# Recognizing an acidic surface on a bacterial prolyl isomerase

An aspartate marks this site on a bacterial peptidyl-prolyl cis-trans isomerase, accepting a salt bridge and a hydrogen bond from neighbouring residues of the starting nanobody. The site also includes a leucine-proline patch and a helix rich in glutamate.

Target sequence: MIVQITGKVTYPITLDPTVWIFDDRKLTFSEIFEDGITSEEEREIDELREQAERFNRAMYQQKVTPPVNKSVNRYEKERAVKGTFLMPLLPFLHTSDIHDEAKTAILETSEGEKSVTAEEIRDAYALFAEKGKPLKDDGPIHLYMGDGSNKDEPITGIKKIRFE

Starting nanobody: QVQLVETGGGLVQPGGSLRLSCTASGFPFELYYMNWVRQAPGKGLEWLSRIGPGRHVKKYADSVKGRFTISRDNAKNTLYLQMNSLQPDDTAVYFCARAAPPGGGYSFRFDSWGQGTQVTVSS

Predicted starting complex, target first:
Amino acid sequence: MIVQITGKVTYPITLDPTVWIFDDRKLTFSEIFEDGITSEEEREIDELREQAERFNRAMYQQKVTPPVNKSVNRYEKERAVKGTFLMPLLPFLHTSDIHDEAKTAILETSEGEKSVTAEEIRDAYALFAEKGKPLKDDGPIHLYMGDGSNKDEPITGIKKIRFE
Amino acid sequence: QVQLVETGGGLVQPGGSLRLSCTASGFPFELYYMNWVRQAPGKGLEWLSRIGPGRHVKKYADSVKGRFTISRDNAKNTLYLQMNSLQPDDTAVYFCARAAPPGGGYSFRFDSWGQGTQVTVSS
């Protein structure tokens, strides 16, 4: 199942949500809409504290890129793949290069057309996986606004996003 | 070249406020998670806050939640930290940091840092 970006864009593109499970840009629902820090985020923050000596040496030598230590055990990596995930739309909209005169995004859904502003959709997230698997109902994506305004009733069944 | 430049530090009395800015250049700023991190004298790095692409996804360390507000202006390539109710233990050098990769939700891997701006909270 695919989603097309069309209309007043320089580069129409086709999105394939089935490959997003391995995309590092994916987020969990809690990372977007909940205030708390997850256990995985806490471990990464602890690793940052442990890297302070290397950071201080890099700043002293005017090497401002600290070493990246991304040691994740296999169990934690598999959990990061098997959750409920959303993809930010903004990187794809950036690639399509939406024309300045486009003010509206028309969402072509299985239930008809729905519109949002071009500005609103830049801050939207596409839920694409539950328990690490493609959506079974009203896929390929469910669209959530980044401000949480439709958190309880996302836009479902989206097949095309057309800018006008 | 990627550059991040922090400004807005200074001396403030306890209970006071400051607003830090971080001006970014050399990359598509709007696509990146941006972070504030601080280092108090003689201490390690402390992550404070991050803000996602687009501006709505915000997280805070418990030590600053309710007092600090992260924001961004993508048109100006600028990241902000509004700091209220400052106390002496907020004294530190404050850094902005870019998370890798673009849009990465799990990453506290900071591949670019500013030089920092000093904040001193003292009577």
């Amino acid at each position: 199942m695919i989603v097309q970006i069309t209309g007043k864009v320089t580069y129409p593109i086709t999105l394939d949500p089935t490959v997003w499970i391995f995309d590092d840009r994916k987020l969990t629902f809690s990372e977007i809409f909940e205030d708390g820090i997850t256990s995985e985020e806490e471990r990464e923050i602890d690793e940052l504290r442990e890297q302070a000596e290397r950071f201080n040496r890099a700043m002293y030598q005017q090497k401002v890129t600290p070493p990246v230590n991304k040691s994740v055990n296999r169990y934690e990596k598999e959990r990061a793949v098997k959750g409920t995930f959303l993809m930010p739309l903004l990187p794809f909209l950036h690639t399509s290069d939406i024309h300045d005169e486009a003010k509206t995004a028309i969402l072509e859904t299985s239930e008809g057309e729905k519109s949002v502003t071009a500005e609103e959709i830049r801050d939207a997230y596409a839920l694409f996986a539950e328990k690490g698997k493609p959506l079974k109902d009203d896929g390929p994506i469910h669209l959530y606004m980044g401000d949480g305004s439709n958190k309880d009733e996302p836009i479902t069944g989206i097949k095309k996003i057309r800018f006008e | 070249q990627v550059q991040l430049v922090e400004t807005g530090g200074g001396l403030v009395q306890p209970g006071g406020s400051l607003r830090l800015s971080c001006t970014a250049s050399g990359f598509p700023f709007e696509l990146y998670y941006m972070n504030w991190v601080r280092q108090a004298p003689g201490k390690g790095l402390e992550w404070l806050s991050r803000i996602g692409p687009g501006r709505h996804v915000k997280k805070y360390a418990d030590s600053v939640k309710g007092r600090f507000t992260i924001s961004r202006d993508n048109a100006k390539n600028t990241l902000y930290l509004q700091m209220n109710s400052l106390q002496p233990d907020d004294t530190a050098v404050y850094f902005c940091a870019r998370a890798a990769p673009p849009g990465g939700g799990y990453s506290f891997r900071f591949d670019s840092w500013g030089q920092g701006t000093q904040v001193t909270v003292s009577s």

All structures and outcomes here are computed predictions, untested by experiment. Each step changes the best nanobody so far, called the template, and is judged against it.

## CDR3 and the surrounding loops

Step 1, G105->E, replaces a CDR3 glycine that brushes the target's D24 to L27 loop and E41. Predicted binding is essentially unchanged, and the template stays. The glutamate only grazes target D24, apparently finding no useful partner.

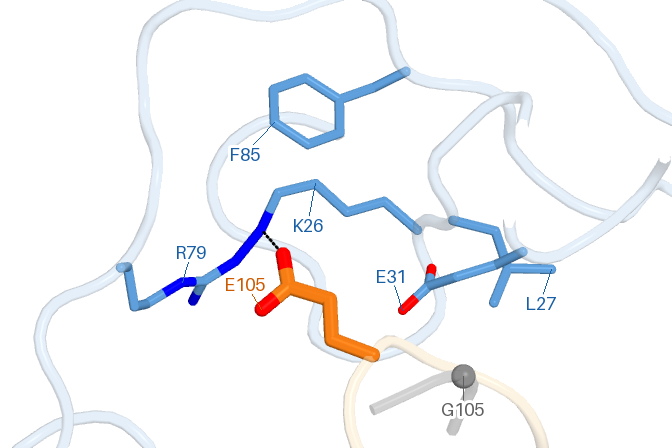
G105->E, with the old residue gray, the new one orange, and target K26, L27, E31 and R79 blue. In every panel, a dashed line is a polar contact in that particular model; the discussion ignores those that don't recur across predictions.

Step 2 is L31->I + G54->I + R109->M. In the template, L31 rests on target L90 and H94, G54 skims target D123, and R109 meets target V68. The result is a large predicted loss. No reliable pose emerges, so contacts cannot show which change is responsible.

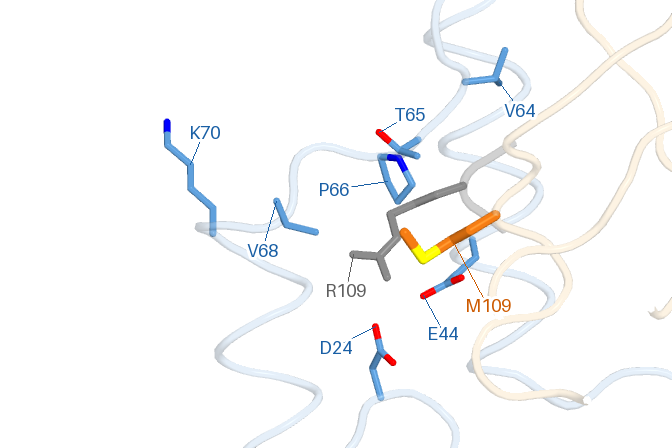
R109->M beside target T65, P66 and V68.

Step 3, R55->F + P101->L + D111->S, alters residues that respectively pair with target D123, lie against D24 and graze T65. Predicted affinity holds about level, and the changes are dropped. F55 has no stable partner, L101 still meets target D24, and S111 brushes target V68. New links from binder Y33 to target Y125 and binder R109 to target E76 may offset the salt bridges lost at target D123 and R122.

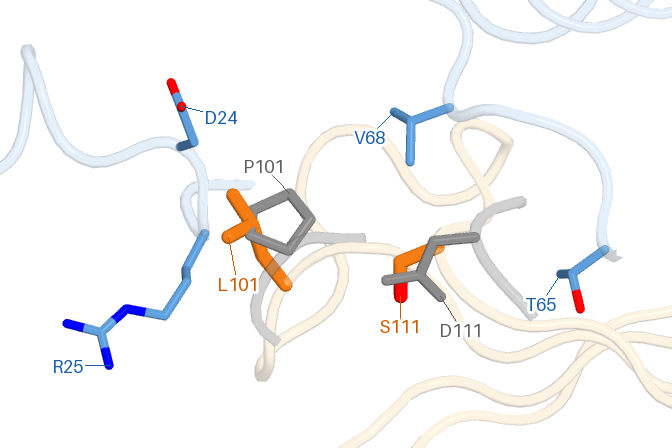
P101->L + D111->S with target D24, R25, T65 and V68.

In step 4, F108->I removes a CDR3 ring lying across target E41, E44 and I45. The model finds binding about equally likely, so F108 stays. Isoleucine still covers target E44 and I45, suggesting that the ring itself is dispensable.

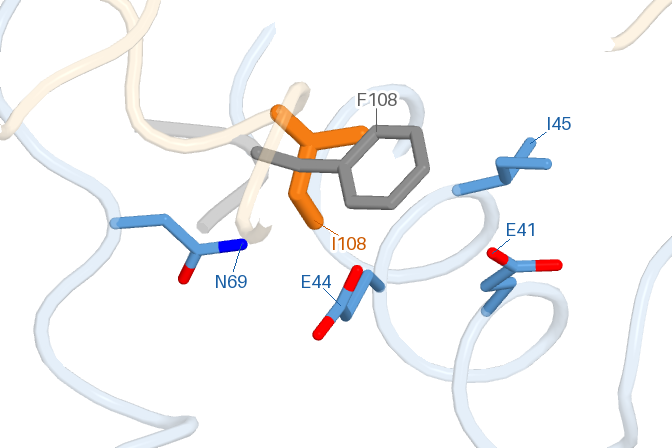
F108->I against target E41, E44 and I45.

Step 5, Y106->R, replaces a CDR3 tyrosine that leans on target E31. Predicted binding is improved, and R106 enters the template. Arginine keeps that contact and forms salt bridges with target E31 and E40, which probably outweigh repulsion from the target's nearby R79.

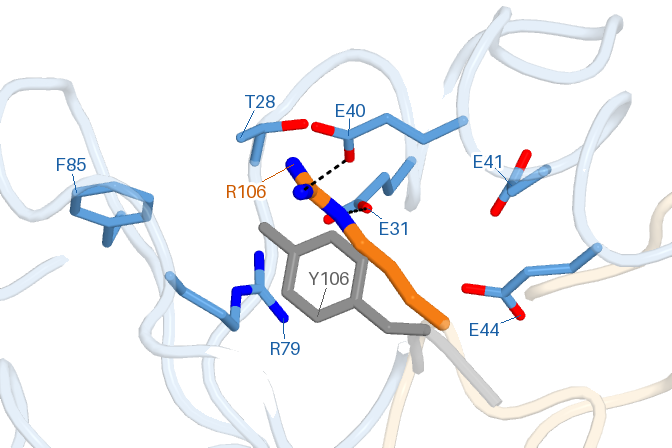
Y106->R among target E31, E40 and R79.

## The L90 patch and the glutamates

Step 6 combines E30->L + L31->Y + G103->H. Both CDR1 residues rest on target L90 and H94, with E30 also pairing with target R122, while G103 skims target D24 and R25. Predicted affinity decreases sharply. In a shifted pose, Y31 keeps its neighbours and H103 reaches target L90 and P91, but L30 hardly makes contact. The missing salt bridge may contribute.

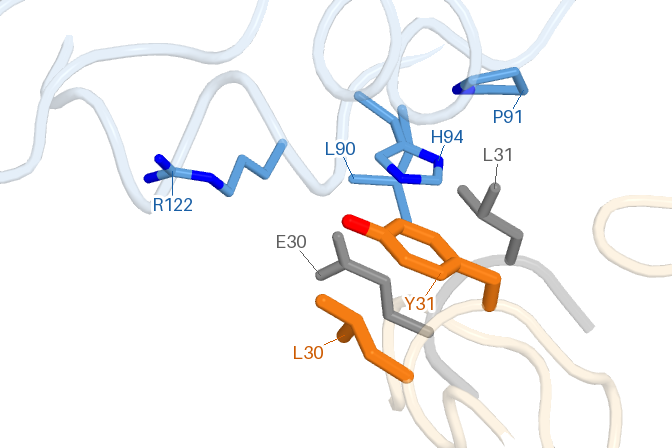
E30->L + L31->Y with target L90, P91, H94 and R122.

Step 7 is R55->Y + G105->W + F110->W. Here R55 pairs with target E119 and D123, G105 brushes target D24, L27 and E41, and F110 covers target L48. A large predicted loss follows. The pose shifts: W105 hydrogen-bonds to target D24 through the backbone and meets E31 and E40, W110 stays on target L48, and Y55 only grazes target D123. The added bulk seemingly cannot repay the lost salt bridges.

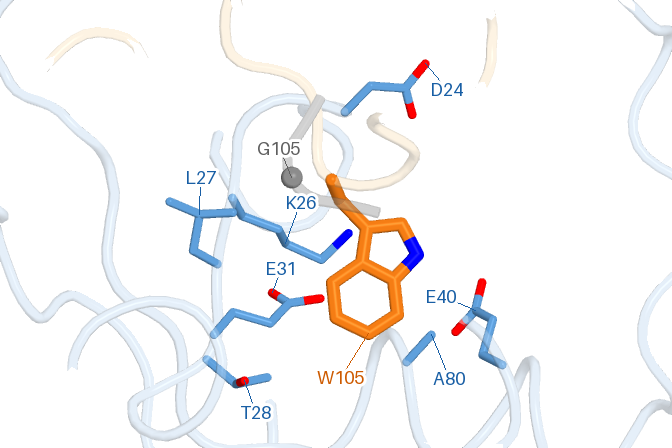
G105->W near target D24, E31 and E40.

Step 8, R106->E, reverses the charge that pairs with target E31 and E40. Predicted binding is reduced, and arginine stays. The glutamate makes no lasting contact, probably because those acids repel it. In this pose the order of preference, arginine over tyrosine over glutamate, follows charge.

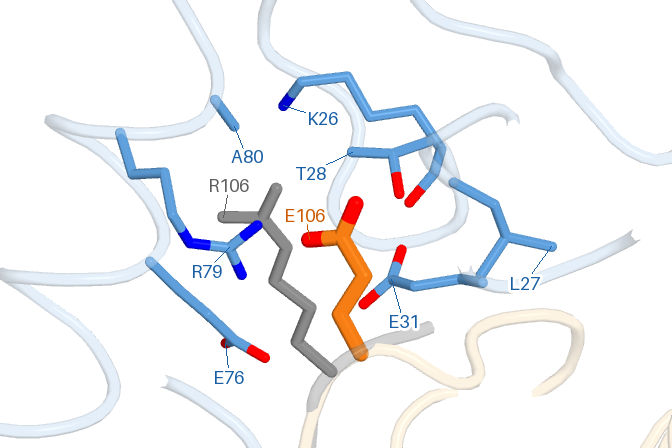
R106->E with target E31, E76 and R79.

## CDR2, from D123 to E41

Step 9, H56->Y, replaces a histidine that hydrogen-bonds to target D123 and lies against G146 and D147. Predicted affinity increases, and Y56 is carried forward. Tyrosine covers the same residues without that hydrogen bond, while the backbone of binder R55 gains one to target D123. The larger ring may fit this surface better.

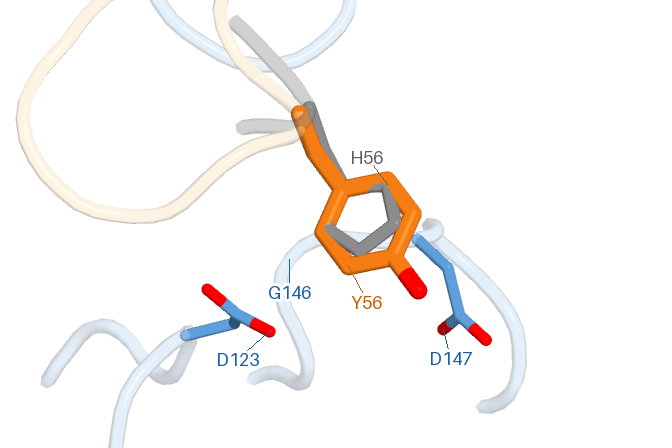
H56->Y against target D123, G146 and D147.

Step 10 is R50->G + R106->M + F110->L. In the template, R50 pairs with target E41, R106 holds target E31 and the K26 backbone, and F110 rests on target L48. By the model, this variant is far less likely to bind. G50 loses contact, M106 lies against target E41, and L110 stays on target L48. Removing positive charge opposite an acidic face is a plausible cause, although binder K59 picks up the E41 salt bridge.

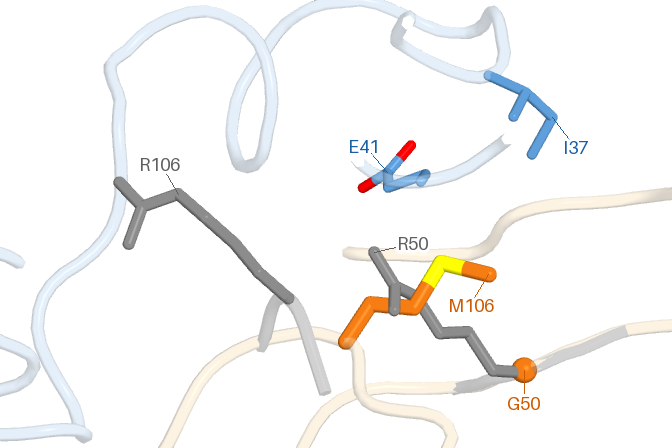
R106->M + R50->G near target I37 and E41, with the old binder laid onto the new pose.

In step 11, P53->I changes a proline that just reaches target L90. This brings a predicted gain and a new template. Isoleucine settles onto target L90 and P91, and its backbone hydrogen-bonds to target Y125. Fuller nonpolar contact and release from the proline ring may both help.

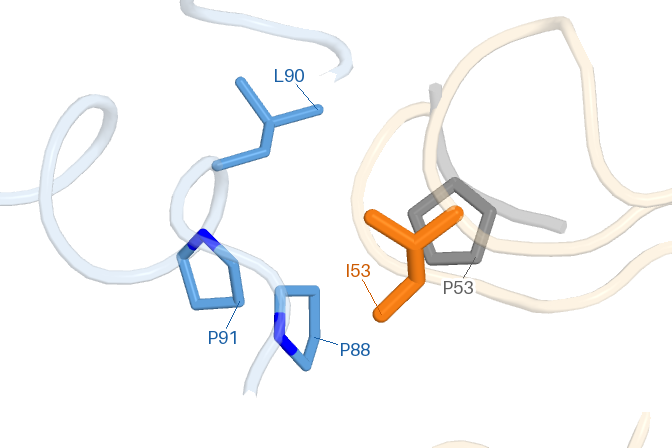
P53->I beside target P88, L90 and P91.

Step 12, G52->Y, adds a ring where glycine has no regular partner. Predicted binding is about the same, so glycine remains. Tyrosine reaches target L27, but the salt bridge from binder R50 to target E41 disappears, perhaps cancelling the benefit.

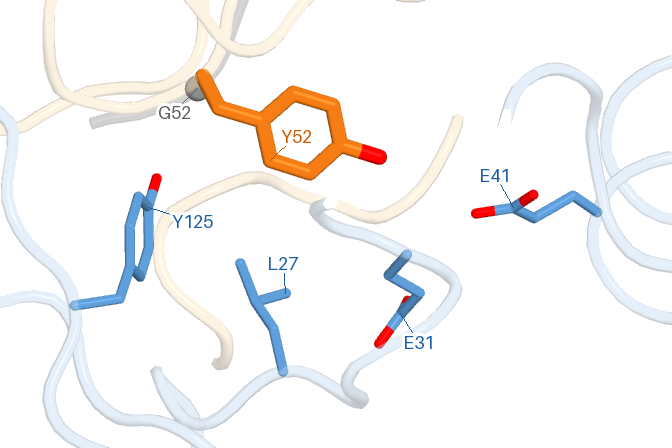
G52->Y among target L27, E31, E41 and Y125.

Step 13 makes G54->I alone, at a glycine lightly touching target L90 and D123. Predicted binding is greatly reduced. Isoleucine meets target D123 and Y125, but in a different pose. The loop probably needs glycine's small size or flexibility, which would also fit step 2.

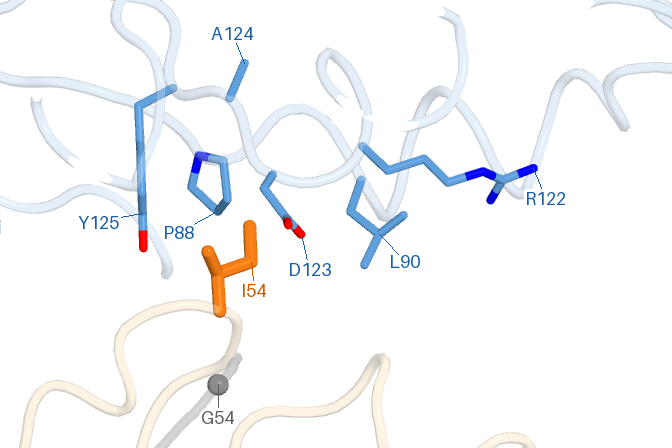
G54->I near target L90, D123 and Y125, with the old binder laid onto the new pose.

## The D24 to L27 loop and its neighbours

Step 14 is Y33->W + G52->Y + F108->R. Beforehand, Y33 grazes target L27, G52 has no stable contact, and F108 spans target E41, E44 and I45. The model rates this design more likely to bind, and all three changes are kept.

The pose shifts, with W33 against target R25 and L27, and Y52 touching L27 and hydrogen-bonding to target E41. R108 pairs with target E44 and donates hydrogen bonds to the target backbone at D24 and K26, while binder R50 switches from target E41 to E44. Since G52->Y alone is neutral, the gain presumably needs at least one of its companions.

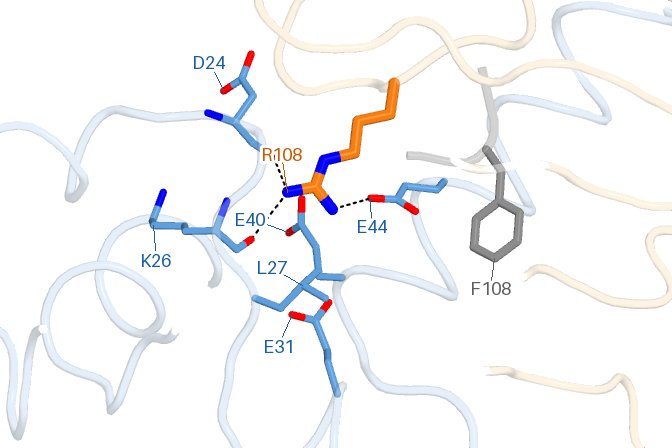
F108->R with target D24, K26 and E44, the old binder laid onto the new pose.

Step 15 combines L31->D + R106->Y + R108->K. Binder L31 covers target L90, P91 and H94, R106 now only brushes target D24 and E40, and R108 links target E44 to the loop backbone. Predicted affinity falls steeply. D31 hydrogen-bonds to target H94 but leaves L90, Y106 meets target V72, and K108 touches target E44 without arginine's polar bonds. Lost nonpolar cover and lysine's more limited hydrogen bonding are both possible causes.

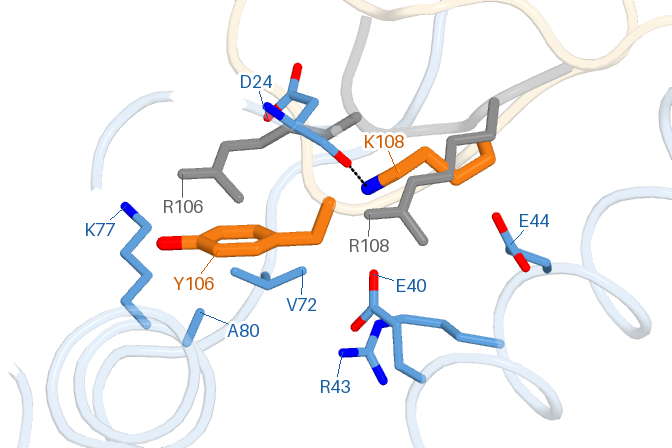
R108->K + R106->Y with target D24, E40, E44 and V72.

Step 16 is L31->I + Y56->T + K59->H. Binder L31 sits on the target's L90 patch, and Y56 on target D123, G146 and D147. Binder K59 pairs with target E41 and bonds to the backbone of target E31, E34 and G36. The predicted loss is large. In a shifted pose, I31 keeps only target H94, T56 loses target D147, and H59 holds only target E31. Each replacement seems to reach less far, but none can be singled out.

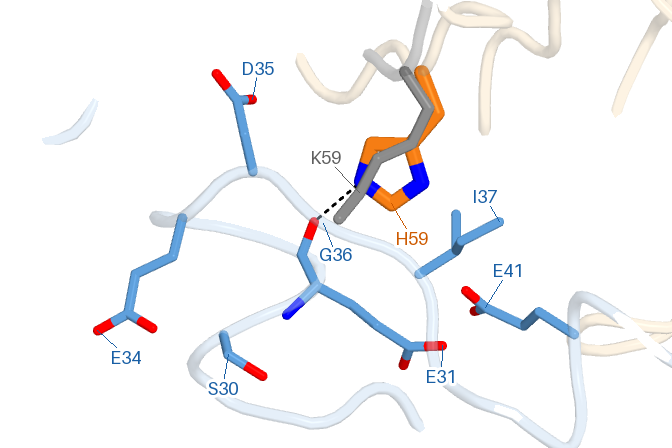
K59->H beside target E31, E34, G36 and E41.

Step 17, Y52->W, enlarges the ring that touches target L27 and hydrogen-bonds to E41. Predicted affinity decreases. Tryptophan contacts both residues but lacks the hydrogen bond, suggesting that tyrosine's hydroxyl is useful in this template.

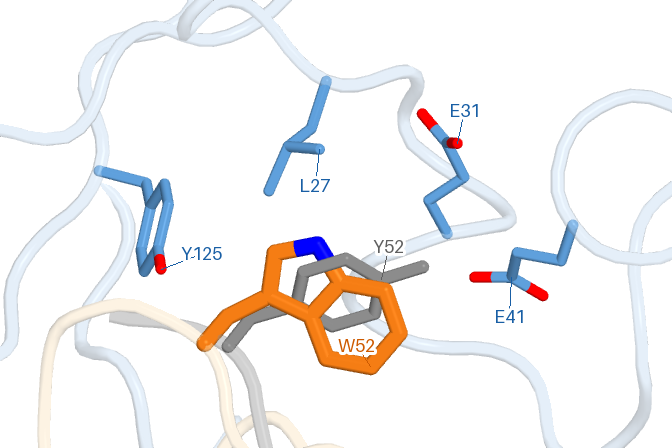
Y52->W among target L27, E31, E41 and Y125.

Step 18, P102->G, removes a CDR3 proline resting on target R25. Predicted binding is effectively unchanged, and proline stays. Glycine merely skims target D24 and R25, while binder R109 gains a salt bridge to target E47, which may compensate.

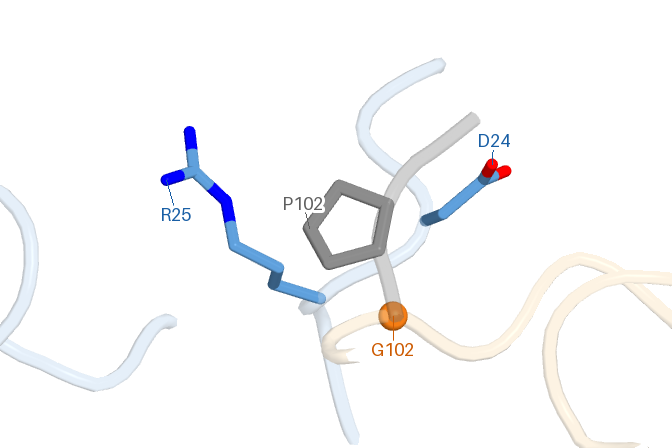
P102->G near target D24 and R25, with the old binder laid onto the new pose.

## The whole interface

The best design is the template from step 14, carrying Y33->W + G52->Y + P53->I + H56->Y + Y106->R + F108->R. Its modelled interface is confident, and its predicted binding is greatly improved over the start.

Final nanobody: QVQLVETGGGLVQPGGSLRLSCTASGFPFELYWMNWVRQAPGKGLEWLSRIYIGRYVKKYADSVKGRFTISRDNAKNTLYLQMNSLQPDDTAVYFCARAAPPGGGRSRRFDSWGQGTQVTVSS

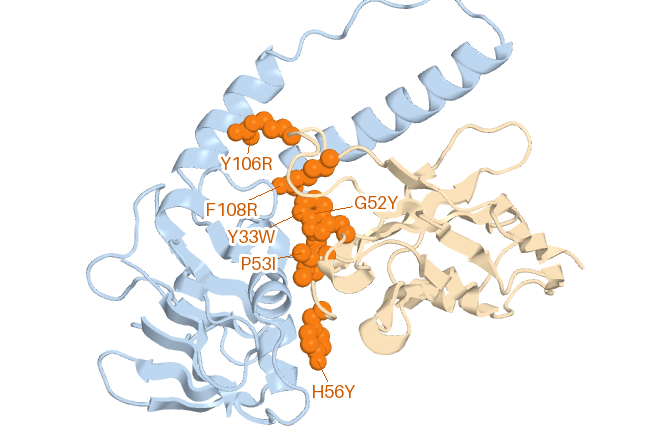
The final complex, with the target pale blue, the binder pale orange and the side chains that differ from the start as orange spheres.

The predictions favor long, positive side chains facing the target's glutamates: binder R50 and R108 at target E44, and binder K59 at target E41, with R108 and K59 also reaching target backbone. Arginine is favored at binder position 106 in the earlier pose, though its final contacts are slight.

They also favor nonpolar cover of target L90 and P91 by binder L31 and I53, and a tyrosine at binder position 56 over target D123, G146 and D147. Binder W33 and Y52 cover target L27, with the tyrosine hydroxyl available to target E41. Single changes support binder positions 52, 53, 56 and 106, while the case for the others rests on contacts and combined changes.

The predictions disfavor bulk at binder G54, an acid at 106 and tryptophan at 52. Combinations that strip away salt bridges, including that from binder E30 to target R122, tend to fare poorly, and a new contact often brings no predicted gain when an existing one is lost.